# A nanobody against a viral hydroxyacid dehydrogenase

The surface that this nanobody covers is made of β-strands and neighbouring loops, with exposed aromatic rings set among charged and polar side chains. It belongs to a viral protein annotated as a hydroxyacid dehydrogenase.

Target sequence: MQFSVLKAKAVELDEFFLEMYVGGKRQFIQATVTPGKWEPQITDRHRTQLAEALGGKPHLVIYDRTNERIFAVQPRFVNSIQPLNSVF

Starting nanobody: QVQLVESGGGLVQAGGSLRLSCAASGSISSAKLAGWYRQAPGKQRELVAAINSGGSIYYADSVKGRFTLSRDNAKNTVYLQMNSLKPEDTAVYYCNVLLSRMYWGQGTQVTVSS

The predicted pose of the binder on its target:
């Protein structure tokens, strides 16, 4: 998926499913770009550290609710992004 | 705060059935999502089944036709009916519910012997 498409959809939906392929396995994670007040907040330090670790590759920083972590999603691993209320 | 308590796990022979229950201490009628993940030793937690607020249900390909997810809002309970169980279904099964935040149960062991 193109980064601009992923980012635009993630901002529009705010809360979503990501279908990803990691190590040949399909994963579905529940995530948000805007953590709630009771969730870990995404900070500039997180963004800088994740950007440095990825060597400038395109990525979207999210709160991964499924794995309880702040995570950098690379668009190339994303198969779909869907609202939580979508028809499956 | 909502607490989720799973029950119904155990040891069963291949081809058998189990019904998992997830009882919530508060209302789940407004849940954006409710369902089950599982984790086998040395593997990542994988989504098994989820139901959204609109009543649409997702099933992992590995369980389609064998597992049935349901929700009883009056009882604040989520169910997973597991039929035709295989050794590959052996895992700890975790209930999850997304309300204002994500809630997880402590997990229930399911062991399927050959």
């Amino acid at each position: 998926m193109q980064f601009s498409v992923l980012k635009a959809k993630a901002v529009e939906l705010d809360e979503f499913f990501l279908e990803m392929y990691v190590g040949g396995k399909r994963q579905f994670i529940q995530a948000t770009v805007t953590p709630g007040k009771w969730e870990p907040q995404i900070t500039d330090r997180h963004r800088t550290q994740l950007a440095e670790a990825l060597g400038g590759k395109p990525h979207l920083v999210i709160y991964d609710r499924t794995n309880e972590r702040i995570f950098a999603v690379q668009p190339r691993f994303v198969n779909s992004i869907q609202p939580l209320n979508s028809v499956f | 705060q909502v607490q989720l308590v799973e029950s119904g796990g155990g040891l069963v022979q291949a081809g058998g059935s189990l019904r998992l229950s997830c009882a919530a201490s508060g209302s789940i009628s407004s849940a954006k999502l409710a369902g089950w993940y599982r984790q086998a030793p040395g593997k990542q937690r994988e989504l098994v089944a989820a139901i959204n607020s609109g009543g649409s249900i997702y099933y992992a390909d590995s369980v389609k036709g064998r597992f049935t997810l349901s929700r009883d809002n009056a009882k604040n309970t989520v169910y997973l009916q597991m039929n035709s169980l295989k050794p590959e279904d052996t895992a700890v099964y975790y209930c999850n519910v997304l309300l204002s935040r994500m809630y997880w149960g402590q997990g229930t062991q399911v062991t399927v012997s050959s």

Residues are numbered sequentially along each chain, without an antibody numbering scheme. Every structure here is predicted, and every verdict on binding is computed from those structures rather than measured. Each variant is built on and compared with the baseline, the best design up to that point.

## 1. Leu33 to Pro, Asn52 to Met, Arg101 to Met

In the nanobody's CDR1, Leu33 rests on target Phe17 and Gln30. In CDR2, Asn52 hydrogen-bonds to the backbone of target Leu84 and Ser86 and touches Asn85 and Phe88. In CDR3, Arg101 lies against target Trp38.

Predicted affinity is far lower, and no reliable pose emerges. Proline may distort the backbone, and methionine cannot reproduce asparagine's hydrogen bonds, but the three effects cannot be separated.

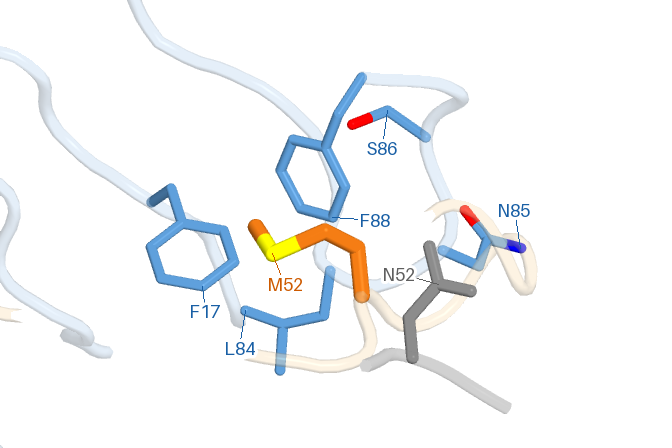
Asn52 to Met, overlaid on the earlier pose near target Leu84, Ser86 and Phe88, with the old side chain gray, the new one orange and target residues blue. In every panel, a dashed line is a polar contact in that particular model; the text follows the consensus of the predictions, so the two can differ.

## 2. Arg101 to Tyr

This swap alters only the binder's contact with target Trp38. It is predicted to be damaging, and the pose becomes uncertain. Arginine's flat, charged tip can stack on an indole ring, an attraction that neutral tyrosine may not match.

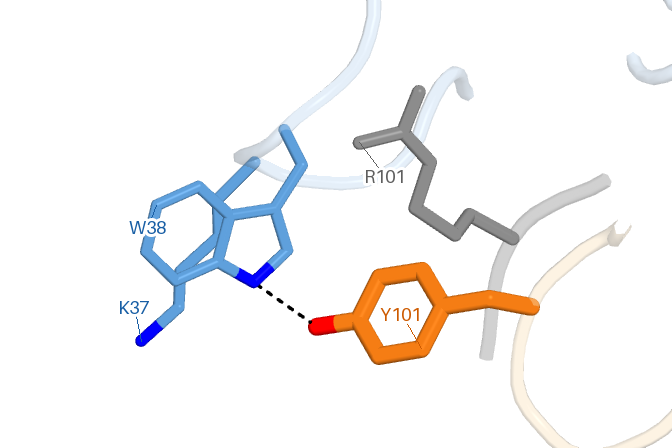
Arg101 to Tyr beside target Lys37 and Trp38.

## 3. Leu33 to Val, Ile57 to Arg, Leu98 to Phe

Binder Leu33 covers target Phe17 and Gln30, Ile57 in CDR2 grazes Phe88, and Leu98 in CDR3 leans on Arg65. The variant underperforms in silico.

Val33 keeps Phe17 but exchanges Gln30 for Leu84, Arg57 finds no lasting partner, and Phe98 reaches Glu15, Arg65 and Leu84. Binder Asn52 and Ser56 lose their hydrogen bonds to the backbone of Leu84 and Phe88, respectively, which may outweigh the added packing.

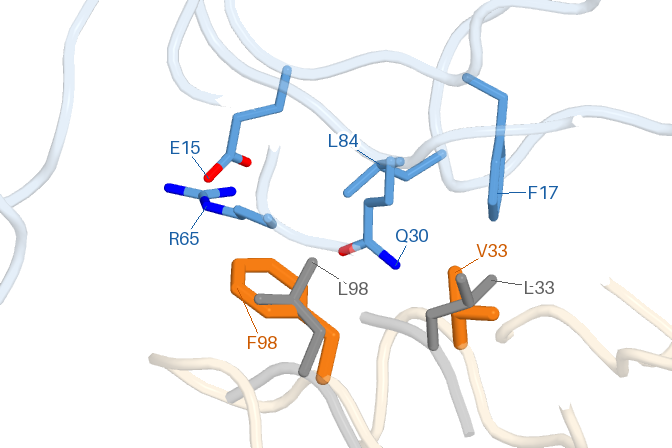
Leu98 to Phe and Leu33 to Val among target Glu15, Phe17, Gln30, Arg65 and Leu84.

## 4. Met102 to Thr

Met102 in CDR3 lies across target Gln30 and Arg65. Threonine is predicted to be tolerated, with essentially no change, and the baseline stays. The shorter residue only brushes Gln30, Glu39 and Arg65, while binder Asn96 gains a hydrogen bond to Gln30 that may compensate.

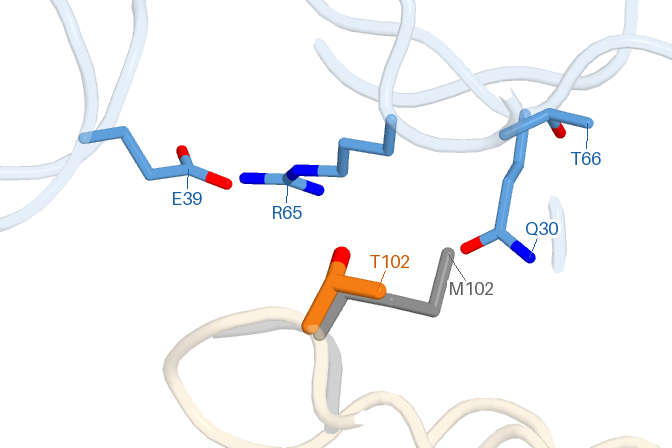
Met102 to Thr near target Gln30, Glu39 and Arg65.

## 5. Asn52 to Phe, Ile57 to Tyr

Binder Asn52 grips the backbone of the target's C-terminal loop, whereas Ile57 only skims Phe88. With both made aromatic, predicted affinity is lower and the model settles on no dependable pose. Phenylalanine's inability to make the amide's hydrogen bonds is a plausible cause, though Tyr57 may contribute.

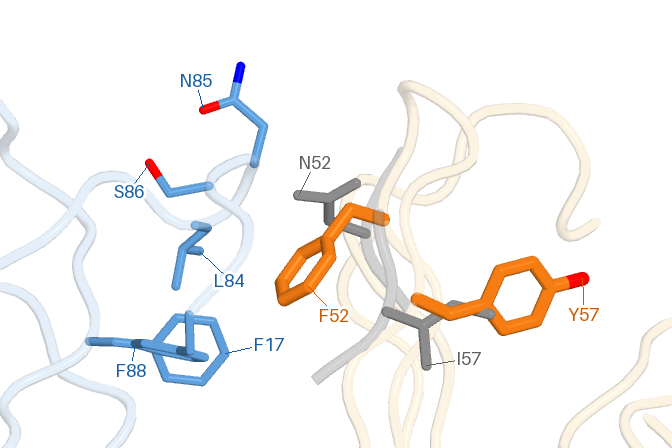
Asn52 to Phe and Ile57 to Tyr near target Leu84, Ser86 and Phe88.

## 6. Asn52 to Thr, Ser53 to Arg

Next to Asn52 and its backbone bonds, binder Ser53 makes glancing contact with target Asn85. The pair of swaps underperforms in silico, leaving the binding mode unresolved. Threonine is polar but may be too short to bridge Leu84 and Ser86, and the bulky arginine could also interfere.

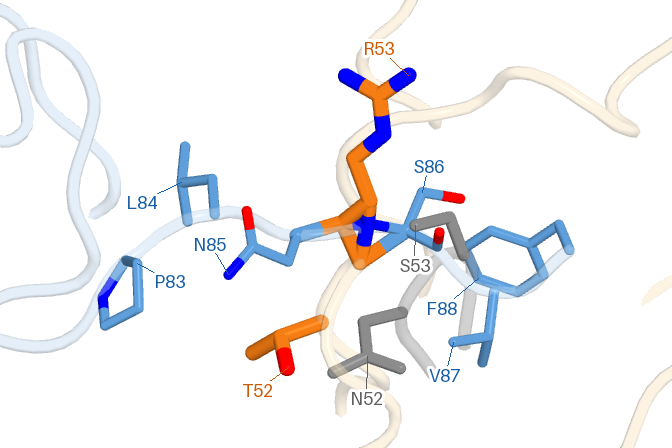
Asn52 to Thr and Ser53 to Arg along the target loop from Pro83 to Phe88.

## 7. Asn52 to Asp, Ser56 to Gln

Both original residues bond to target backbone, Asn52 at Leu84 and Ser86, and Ser56 at Phe88. The swaps are predicted to be severely damaging, and no trustworthy pose remains. Aspartate has asparagine's shape but adds charge and lacks its hydrogen-bond donor, while glutamine may overshoot serine's partner.

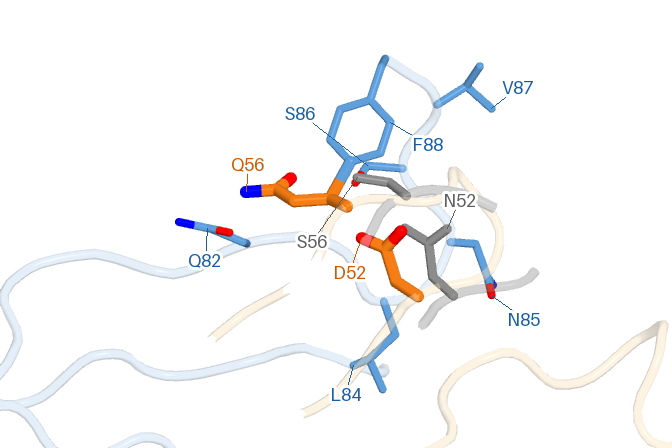
Asn52 to Asp and Ser56 to Gln facing target Leu84, Ser86 and Phe88.

## 8. Gly54 to Leu, Tyr58 to Arg

In CDR2, Gly54 has no persistent target contact, and Tyr58 sits against target Phe28 and Phe88. Predicted affinity is far higher, and this variant becomes the baseline.

Leu54 covers Asn85 and Ser86. Arg58 keeps both rings and adds a hydrogen bond to Gln82, while binder Ser56 now also presses on Phe88. Wider coverage of the loop and arginine's fit against aromatic rings probably outweigh the loss of a hydrogen bond from binder Gln44 to target Gln27.

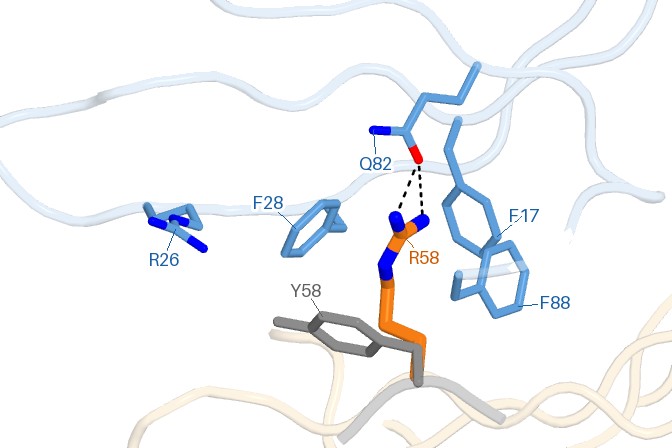
Tyr58 to Arg among target Phe28, Gln82 and Phe88.

## 9. Leu54 to Asp

Binder Leu54 lies over target Asn85 and Ser86. Aspartate underperforms badly in silico and yields no convincing pose. Although these target residues are polar, a carboxylate here probably gives up water without finding a compensating charge.

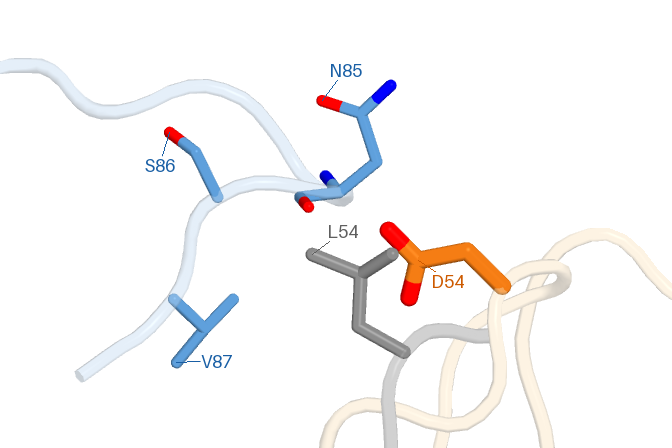
Leu54 to Asp next to target Asn85, Ser86 and Val87.

## 10. Leu54 to Gly

This reversal removes the side chain covering target Asn85 and Ser86 while keeping binder Arg58. Predicted affinity is lower. Gly54 holds no contact, and Ser56 loses its packing against Phe88, although Asn52 regains Asn85. Leucine therefore contributes in its own right, probably by filling space against the loop.

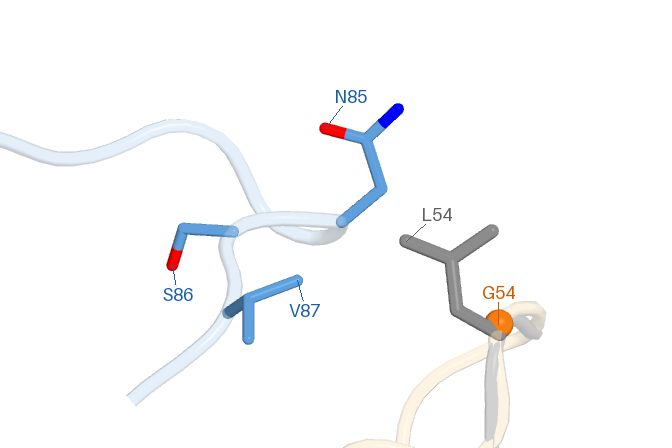
Leu54 to Gly next to target Asn85, Ser86 and Val87.

## 11. Asn52 to Thr, Arg58 to Tyr, Met102 to Leu

Binder Asn52 holds the target loop's backbone, Arg58 engages Phe28, Phe88 and Gln82, and Met102 touches Gln30 and Arg65. The combination is predicted to be highly damaging, with no well-defined pose. Disturbing two CDR2 hydrogen-bonding residues at once is the likelier explanation, since position 102 has already accepted threonine.

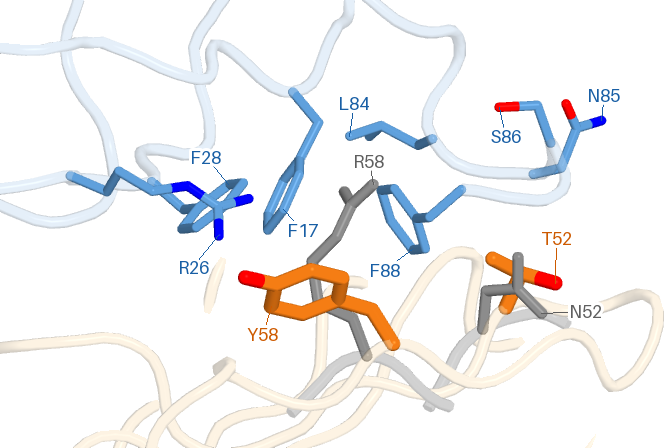
Asn52 to Thr and Arg58 to Tyr near target Phe28, Leu84, Ser86 and Phe88.

## 12. Ser56 to Lys, Asn96 to Ala, Leu98 to Phe

Binder Ser56 bonds to and rests against target Phe88. In CDR3, Asn96 scarcely reaches Gln30, and Leu98 meets Arg65. The variant outperforms the baseline in silico and replaces it.

Phe98 spans Glu15, Arg65 and Leu84, Ala96 makes no regular contact, and Lys56 lies along Val87 and Phe88 without the backbone bond. The backbone of framework Arg45 gains a hydrogen bond to target Asn67, while binder Lys32 loses its salt bridge to Glu15 and Tyr37 its bond to Thr66. The ring's broader packing may help, but Phe98 also appears in the weaker-ranked variant 3, so its value may depend on its neighbours.

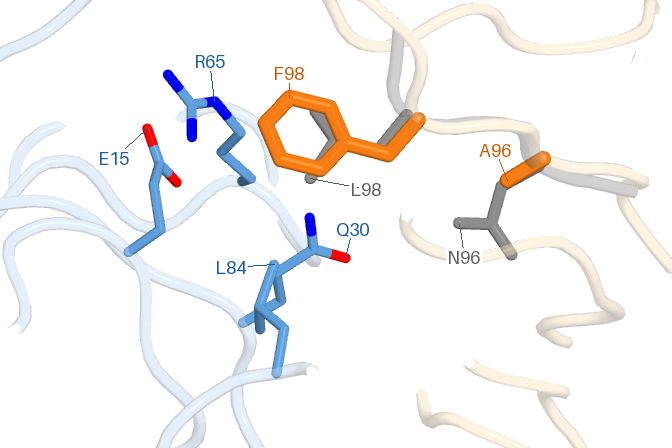
Leu98 to Phe and Asn96 to Ala near target Glu15, Gln30, Arg65 and Leu84.

## 13. Leu54 to Ile, Arg101 to Tyr

In this baseline, binder Leu54 touches target Asn85, and Arg101 still meets Trp38. Predicted affinity drops steeply, and the pose is no longer secure. Tyr101 is already unfavorable alone, so any added cost from isoleucine's branching near the backbone remains uncertain.

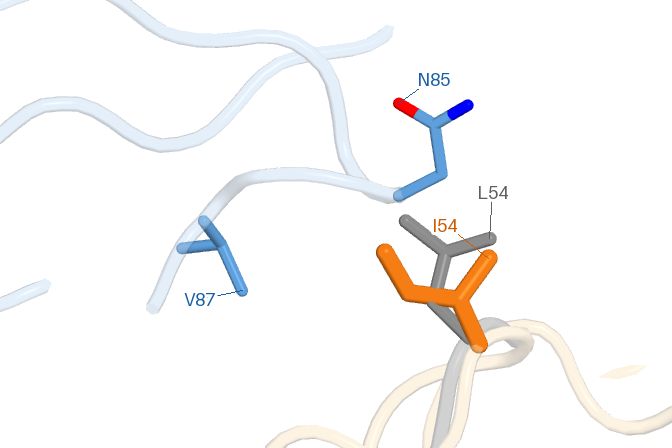
Leu54 to Ile beside target Asn85 and Val87.

## 14. Leu33 to Tyr

Binder Leu33 now nestles among target Phe17, Gln30 and Leu84. Tyrosine is predicted to be very damaging, and no credible complex forms. This partly hydrophobic site probably lacks room for a long, rigid ring with a polar tip.

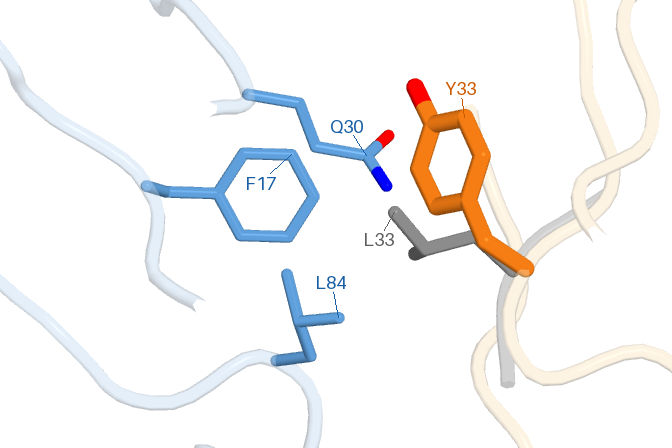
Leu33 to Tyr among target Phe17, Gln30 and Leu84.

## 15. Arg58 to Trp, Phe98 to Lys

Binder Arg58 contacts target Phe28, Phe88 and Gln82, while Phe98 covers Glu15, Arg65 and Leu84. The variant underperforms by a wide margin in silico, without a reliable pose. Tryptophan may crowd the rings and forfeit the Gln82 bond, and lysine would bring positive charge close to Arg65. Either could be responsible.

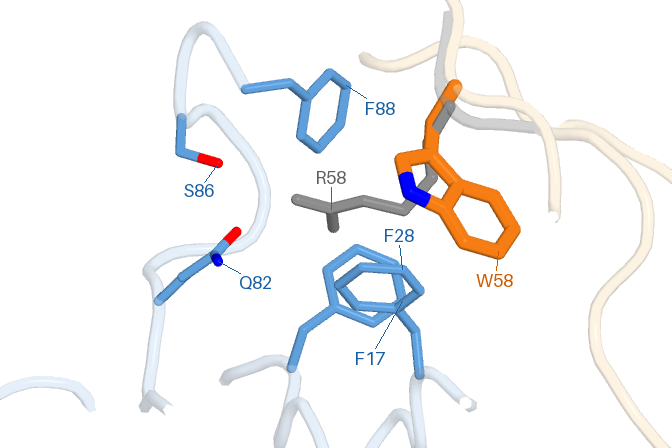
Arg58 to Trp, overlaid on the earlier pose near target Phe28, Gln82 and Phe88.

## 16. Lys56 to Ser

Binder Lys56 stretches along target Val87 and Phe88. Restoring serine is predicted to be advantageous, and the variant becomes the baseline.

Ser56 recovers the hydrogen bond to the Phe88 backbone while still touching that residue, and Leu54 regains Ser86. A short hydroxyl appears to suit this spot better than a long, flexible chain. The gain in variant 12 thus seems to come from Ala96, Phe98 or both, despite the lysine.

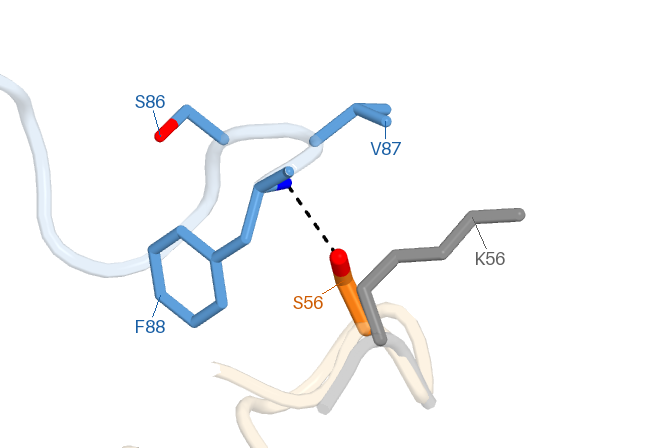
Lys56 to Ser beside target Ser86, Val87 and Phe88.

## The resulting design

Variant 16 is the best overall, with a confidently modelled interface and far higher predicted affinity than the start. It carries Gly54 to Leu, Tyr58 to Arg, Asn96 to Ala and Leu98 to Phe.

Final nanobody: QVQLVESGGGLVQAGGSLRLSCAASGSISSAKLAGWYRQAPGKQRELVAAINSLGSIRYADSVKGRFTLSRDNAKNTVYLQMNSLKPEDTAVYYCAVFLSRMYWGQGTQVTVSS

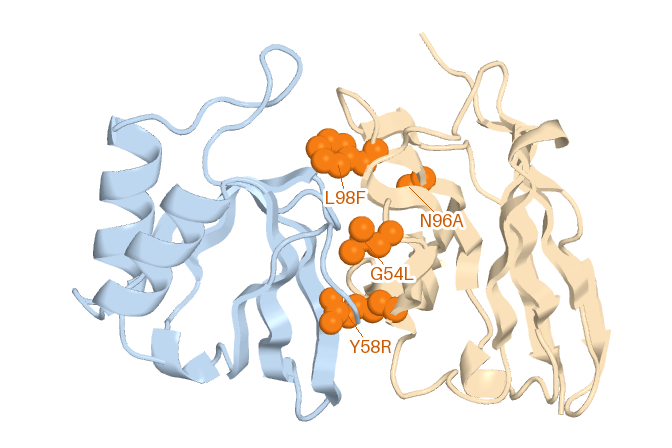
The final complex, with the target pale blue, the binder pale orange and side chains that differ from the start as orange spheres.

## What the target wants from a binder

The predictions favor a CDR2 fitted closely to the target's C-terminal loop. Binder Asn52 and Ser56 supply small, neutral hydrogen-bonding groups for its backbone, Leu54 gives nonpolar cover to Asn85 and Ser86, and Arg58 meets Phe28, Phe88 and Gln82. Every variant replacing Asn52 fares worse, though none changes it alone.

Elsewhere, the models favor a medium aliphatic residue at binder position 33 against target Phe17, and arginine at 101 against Trp38. Phe98, across Glu15, Arg65 and Leu84, is supported together with Ala96, while position 102 tolerates a smaller side chain. In the framework, Tyr37 bonds to target Gln30, and Arg45 and Asp61 form salt bridges with Glu68 and Arg26, though no swap tests these positions.

The single swaps predict a cost for tyrosine at binder position 33 or 101, aspartate or glycine at 54, and lysine at 56.